Client: The target is a putative acetyltransferase from Alphaproteobacteria: MDIAYIHKGLITGWRSACEQVAAEKAYLGLVSLPPFDPERALPNRMIARNWPMYCALDEGRVVGWVDIIPNEVPECAHRGTLGMGLLASHRGRGLGSRLLEAALGHAPESGLTKVELAVYTSNVSAISLFLKFGFTEAGMWRDYRRLDGVTYDALLMERFLV

The starting design is an 83-residue minibinder: SKYTEEEIKELTDLAWDFVDEALDNGKNPLDPDEGPYLSGEFYVTVEEIGDRIAAKITQFNLGSIEPPKTYLVDVTDYVRERQ

Where do they meet?

Consultant: A binder loop does much of the touching. Its L62 rests against target W14, C18 and L33, its G63 and S64 form backbone hydrogen bonds, and its I65 lies in a largely hydrophobic patch around target Y120. Other binder residues meet target R40, R45 and E72. All structures and outcomes here come from computation, not from experiment.

Client: How does a variant with W16→E, N61→Q and I65→H fare?

Consultant: Binder W16 lies against target R40, N61 grazes target D67 and I69, and I65 contacts target L28, A118, V119, Y120, Y144 and A154. The combination is computed to be strongly unfavorable, so the starting design stays. No reliable binding arrangement emerges. Losing hydrophobic packing may contribute, but the three substitutions cannot be separated.

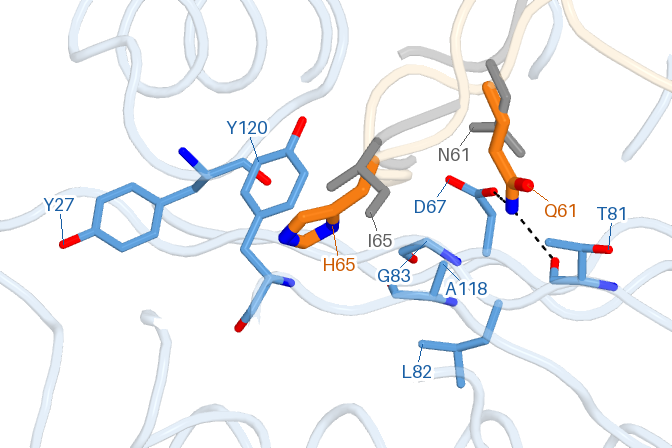
I65→H and N61→Q near target D67, A118 and Y120, with old side chains gray, new ones orange and target residues blue. Dashes in these pictures mark polar contacts in a single prediction; the description keeps to bonds found in a majority of the models.

Client: What about D20→L, E41→D and S64→E?

Consultant: D20, in the binder's first helix, forms a salt bridge with target R40. E41, in its first strand, touches target A41 and L42, and S64 bonds backbone to backbone with target G29. This variant is computed to be favorable and becomes the best design so far.

D41 hydrogen-bonds to the backbone of target L42 and pairs with target R45. L20 only brushes R45, while binder F42 now rests against it and binder D13 takes over the bridge to R40. E64 keeps the backbone bond, though near the like charge of target D67, and binder P67 leaves target Y144. The gains around R45 may outweigh those costs, but no single substitution can take the credit.

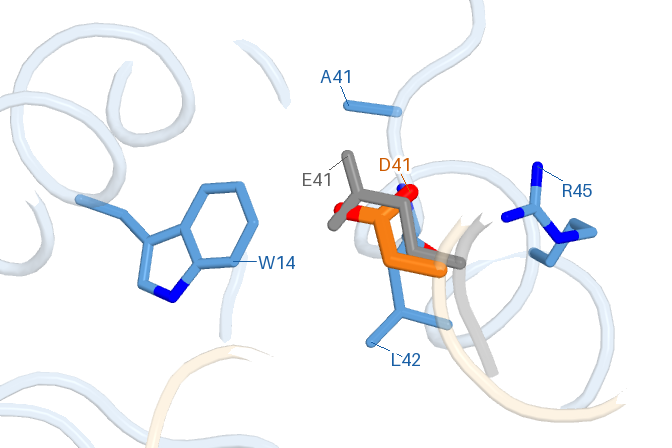
E41→D beside target A41, L42 and R45.

Client: From there, what do D24→S, Y37→Q and S39→D do?

Consultant: Helical D24 has no stable target partner, but in a binder loop Y37 contacts target E72 and V73, and S39 touches E72. The result is computed to be highly unfavorable and is dropped. The binder cannot be placed with confidence. Plausibly, it misses the aromatic ring, or the new aspartate repels E72.

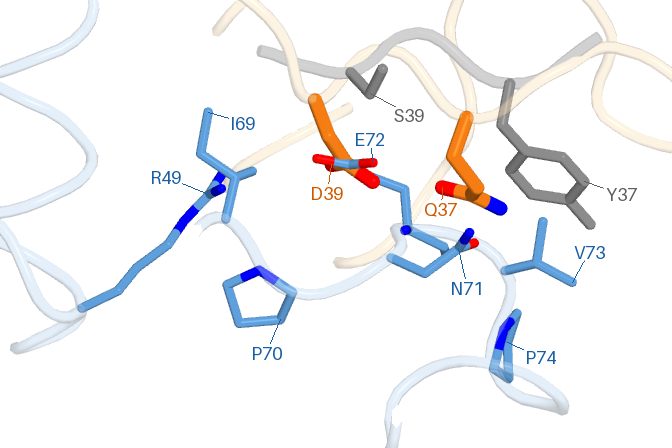
Y37→Q and S39→D, laid onto the earlier design's pose, near target E72 and V73.

Client: And E66→W alone?

Consultant: Binder loop residue E66 only skims target Y144. Tryptophan is computed to be very unfavorable there, so E66 stays. No dependable complex is predicted; the bulky ring may disturb how the loop sits.

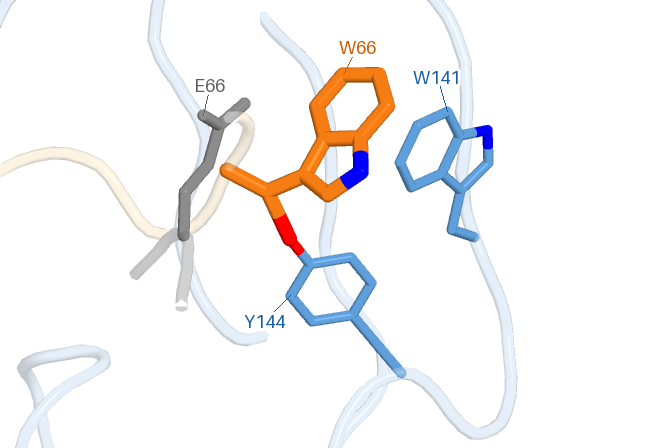
E66→W near target W141 and Y144.

Client: Suppose W16→Y, D41→Q and L62→Y go in together?

Consultant: Binder W16 touches target R40, D41 engages target L42 and R45, and L62 sits against target W14, C18 and L33. Computed to be strongly unfavorable, this variant is set aside. Y16 still meets R40. Q41 touches W14 and L42 but lacks the salt bridge and backbone bond. Y62 gains a hydrogen bond to target R15, while binder F42 leaves R45 and I65 leaves target L28. The new contacts apparently fail to repay those lost.

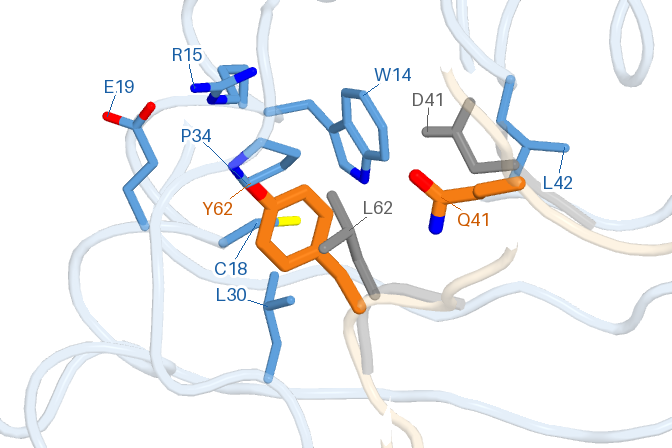
L62→Y and D41→Q among target W14, R15, C18 and L42.

Client: What happens with I65→P?

Consultant: Binder I65 spans the patch from target L28 to Y144 and A154. Proline is computed to be unfavorable, and isoleucine remains. P65 retains packing only with target A118 and Y120, adding a backbone hydrogen bond to Y120, and binder D41 loses its bridge to target R45. The compact ring probably covers too little of the patch.

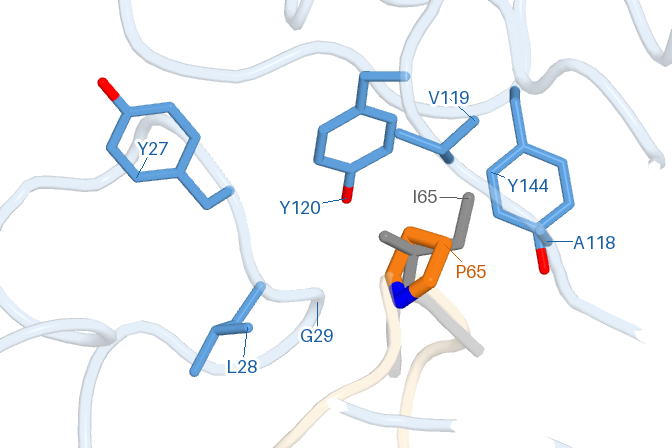
I65→P with target L28, A118, Y120 and Y144.

Client: And I65→H by itself?

Consultant: It replaces the same broadly packed isoleucine, and is computed to be unfavorable by a wide margin, so it is not kept. H65 contacts just target Y144, through packing and a backbone hydrogen bond. Binder L62 leaves target W14 and L33, and G63 loses its bond to target M84, although binder D24 gains a salt bridge with target R49. The polar ring seems to unseat the loop.

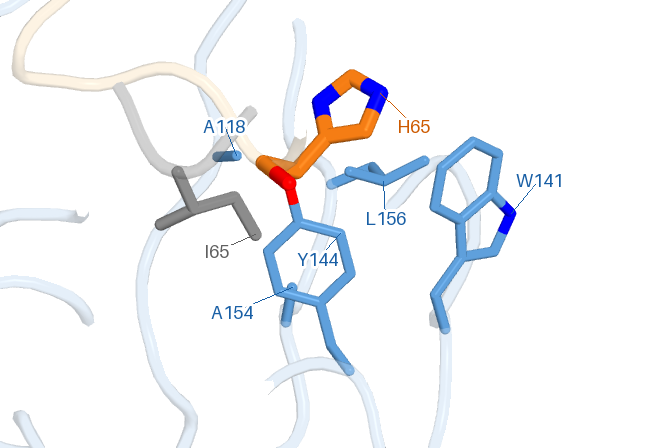
I65→H near target A118, Y144 and A154, with the old binder laid onto the new pose.

Client: How about W16→E, L62→Y and E64→Q?

Consultant: Binder W16 leans on target R40, L62 occupies the patch at target W14, and E64 bonds to target G29 near acidic D67. Together the substitutions are computed to be very unfavorable, and none is retained. Yet E16 forms a salt bridge with R40, Y62 keeps leucine's partners and bonds to target R15, and Q64 keeps the backbone bond without the like charge. These contacts do not explain the result.

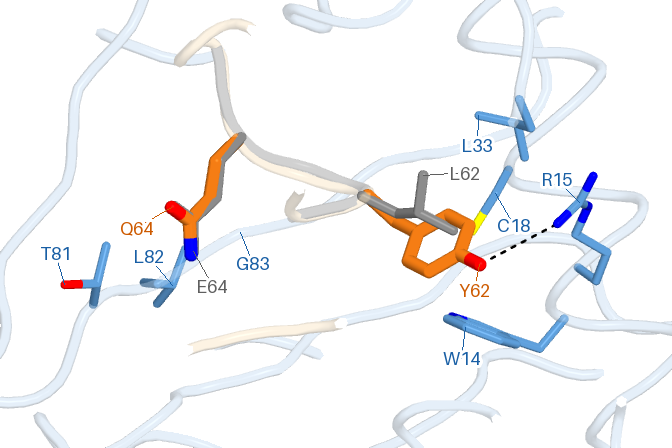
L62→Y and E64→Q with target W14, R15, L33 and T81.

Client: What does L62→A do?

Consultant: It trims the binder leucine lying against target W14, C18 and L33. That is computed to be highly unfavorable, so leucine stays. The prediction settles on no trustworthy placement, suggesting that a methyl group cannot supply the hydrophobic contact needed here.

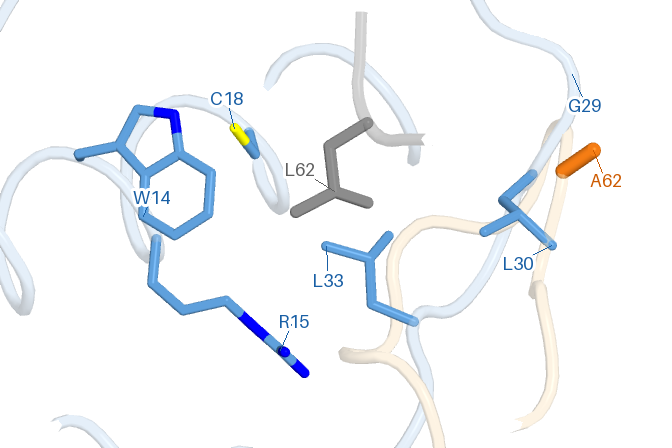
L62→A, laid onto the earlier design's pose, beside target W14, C18 and L33.

Client: And D41→E, restoring the original residue?

Consultant: Binder D41 holds both the backbone of target L42 and the charge of R45. The reversal is computed to be unfavorable, leaving aspartate in place. E41 still bonds to L42 and touches target A41, but the salt bridge disappears. Since the charge is identical, the shorter side chain probably positions its carboxylate better.

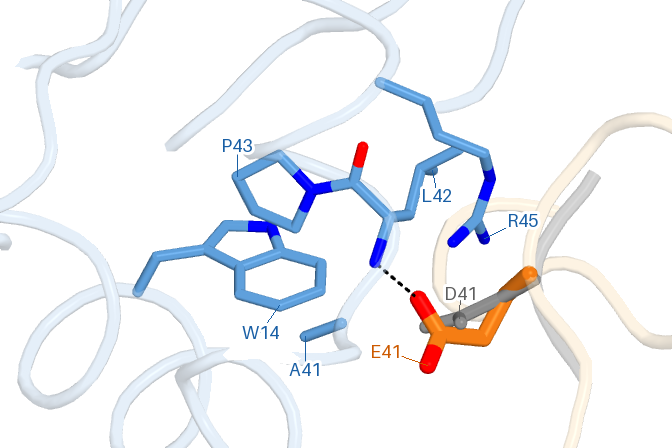
D41→E near target A41, L42 and R45.

Client: What of E66→A?

Consultant: Binder E66 makes only glancing contact with target Y144. Alanine is computed to be favorable and joins the best design so far. It touches Y144 just as lightly, so contacts offer no explanation. A small neutral residue may simply suit this loop.

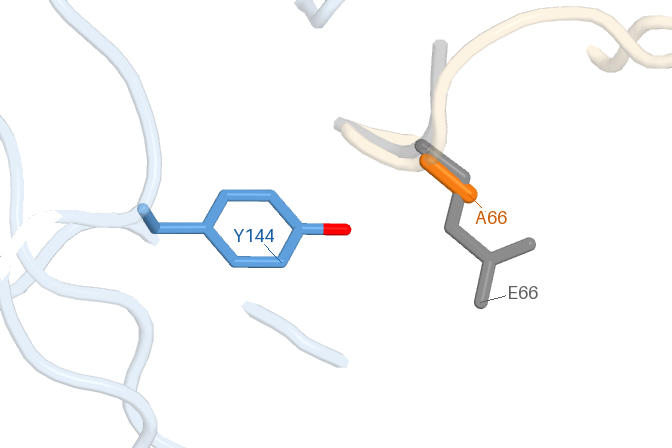
E66→A beside target Y144.

Client: How does G63→L turn out?

Consultant: Binder G63 shares a backbone hydrogen bond with target M84. This substitution is computed to be strongly unfavorable and is discarded. No convincing complex results, perhaps because backbones this close leave little room for a side chain.

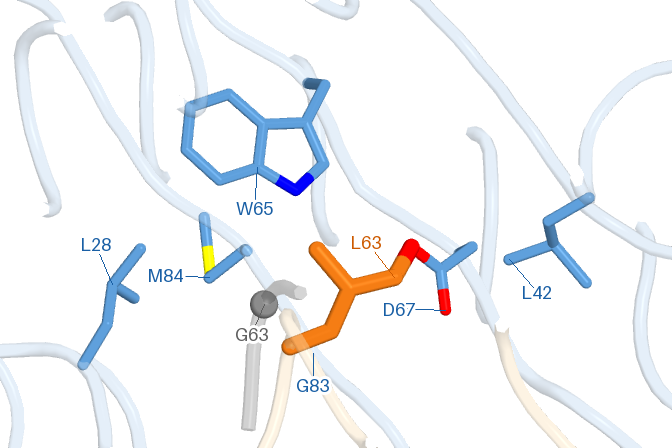
G63→L among target W65, D67, G83 and M84.

Client: And G63→M?

Consultant: Replacing that same M84-bonded glycine with methionine is also computed to be very unfavorable, so G63 stays. Again the binder's position is uncertain. Even a flexible, unbranched side chain fails, which suggests a need for glycine's size or backbone freedom.

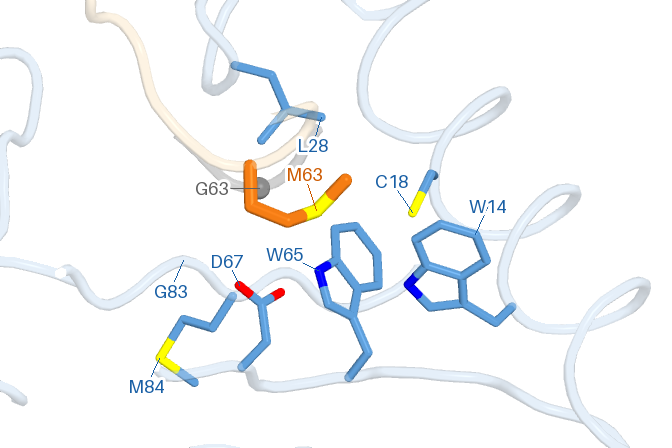
G63→M near target W14, W65 and M84.

Client: What comes of P36→D?

Consultant: P36, in a binder loop, hardly reaches target E72. The variant is computed to be favorable and is now the best design so far. D36 has no consistent target contact, and binder E64 stops touching target T81. The contacts leave the gain unexplained; altered loop flexibility is one possibility.

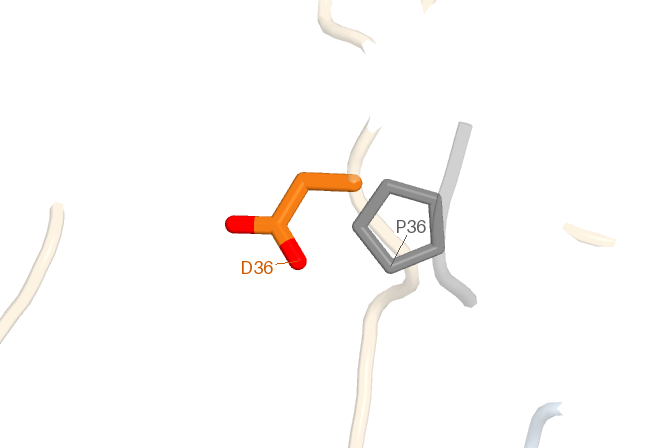
P36→D, with the old binder laid onto the new pose and no target residue close enough to draw.

Client: Suppose it takes S39→T, E64→Q and I65→P?

Consultant: Binder S39 touches target E72, E64 bonds to target G29, and I65 fills the patch around target Y120. The set is computed to be highly unfavorable and is not adopted. T39 and Q64 preserve those contacts, with Q64 also meeting target L82. P65 packs only against target A118 and Y120, bonding to the latter. Binder P67 reaches target Y144, but D41 loses its R45 bridge. Proline is a likely suspect, though not isolated here.

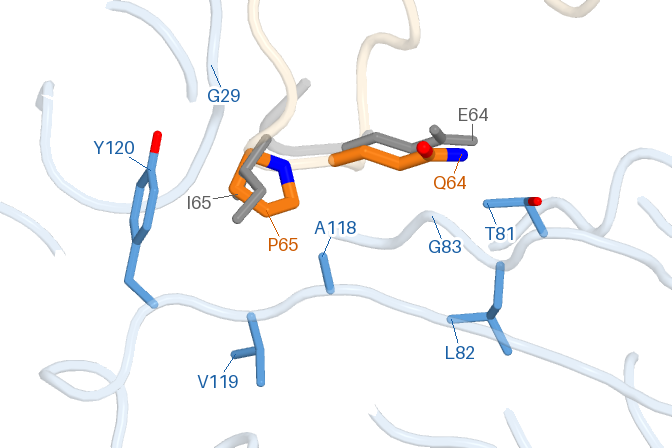
I65→P and E64→Q with target G29, L82, A118 and Y120.

Client: What about A66→L?

Consultant: Binder A66 just brushes target Y144. Leucine is computed to be unfavorable, so alanine is retained. L66 touches Y144 no more firmly, while binder E64 regains target T81. With alanine ahead of glutamate, tryptophan and leucine, small size appears to matter.

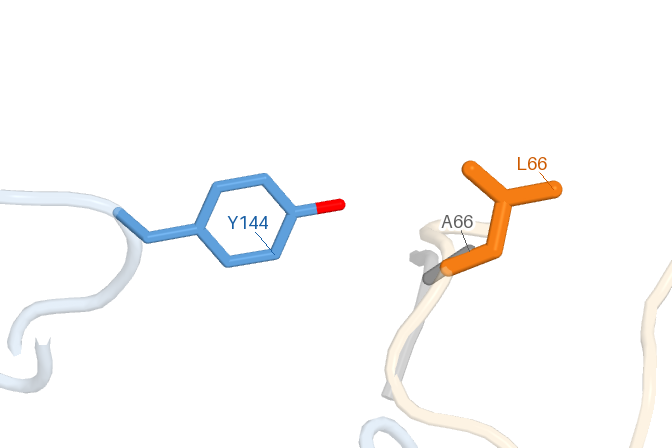
A66→L next to target Y144.

Client: And I65→P alone in this background?

Consultant: Binder I65 still covers its patch, including target L28, V119, Y144 and A154. This time proline is computed to be strongly unfavorable, and isoleucine stays. P65 gives up those partners, keeping target A118 and Y120 with a backbone bond to Y120. Binder P67 picks up Y144, apparently without making up the loss.

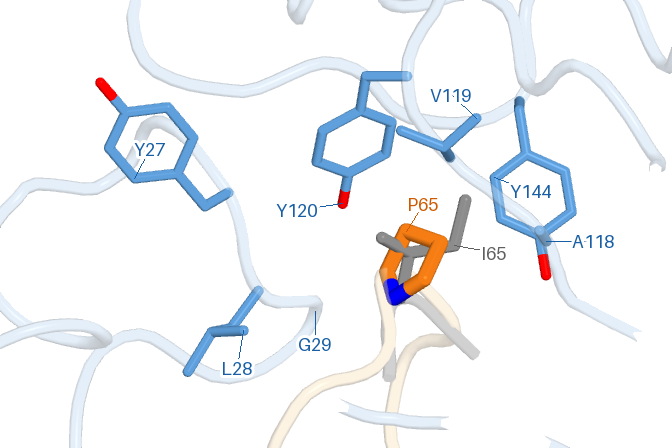
I65→P among target L28, V119, Y120 and Y144.

Client: Which design is best overall?

Consultant: The one carrying D20→L, P36→D, E41→D, S64→E and E66→A. It is computed to be far more favorable than the start, with a confidently predicted interface: SKYTEEEIKELTDLAWDFVLEALDNGKNPLDPDEGDYLSGDFYVTVEEIGDRIAAKITQFNLGEIAPPKTYLVDVTDYVRERQ

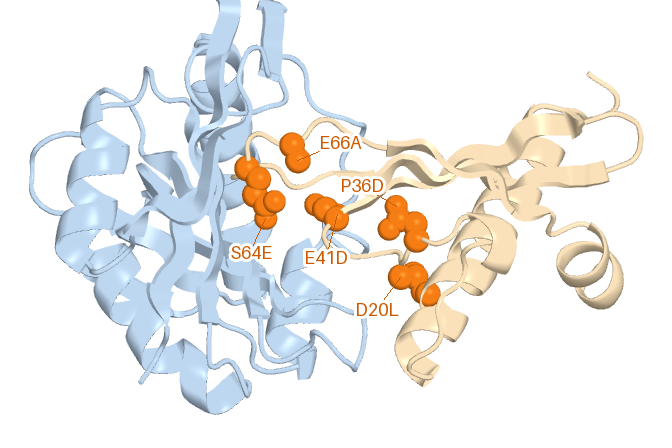
The whole final complex, with the target pale blue, the binder pale orange and side chains that differ from the start as orange spheres.

Client: So what does this target want from a binder?

Consultant: The predictions favor a loop with aliphatic anchors, leucine at 62 against target W14, C18 and L33, and isoleucine at 65 across the patch around target Y120. Between them, glycine at 63 and the backbone of 64 bond to target M84 and G29. They also favor aspartate at 41 for target L42 and R45, alanine at 66 and, for unclear reasons, aspartate at 36. Binder aromatics W16, Y37, F42, Y43 and F60 add packing, though none was changed alone.

They disfavor large side chains at 63 or 66, proline or histidine at 65, a longer residue at 41, and alanine at 62. Tyrosine at 62 also fares poorly, though only combinations include it. In these models, an extra hydrogen bond does not make up for lost hydrophobic fit.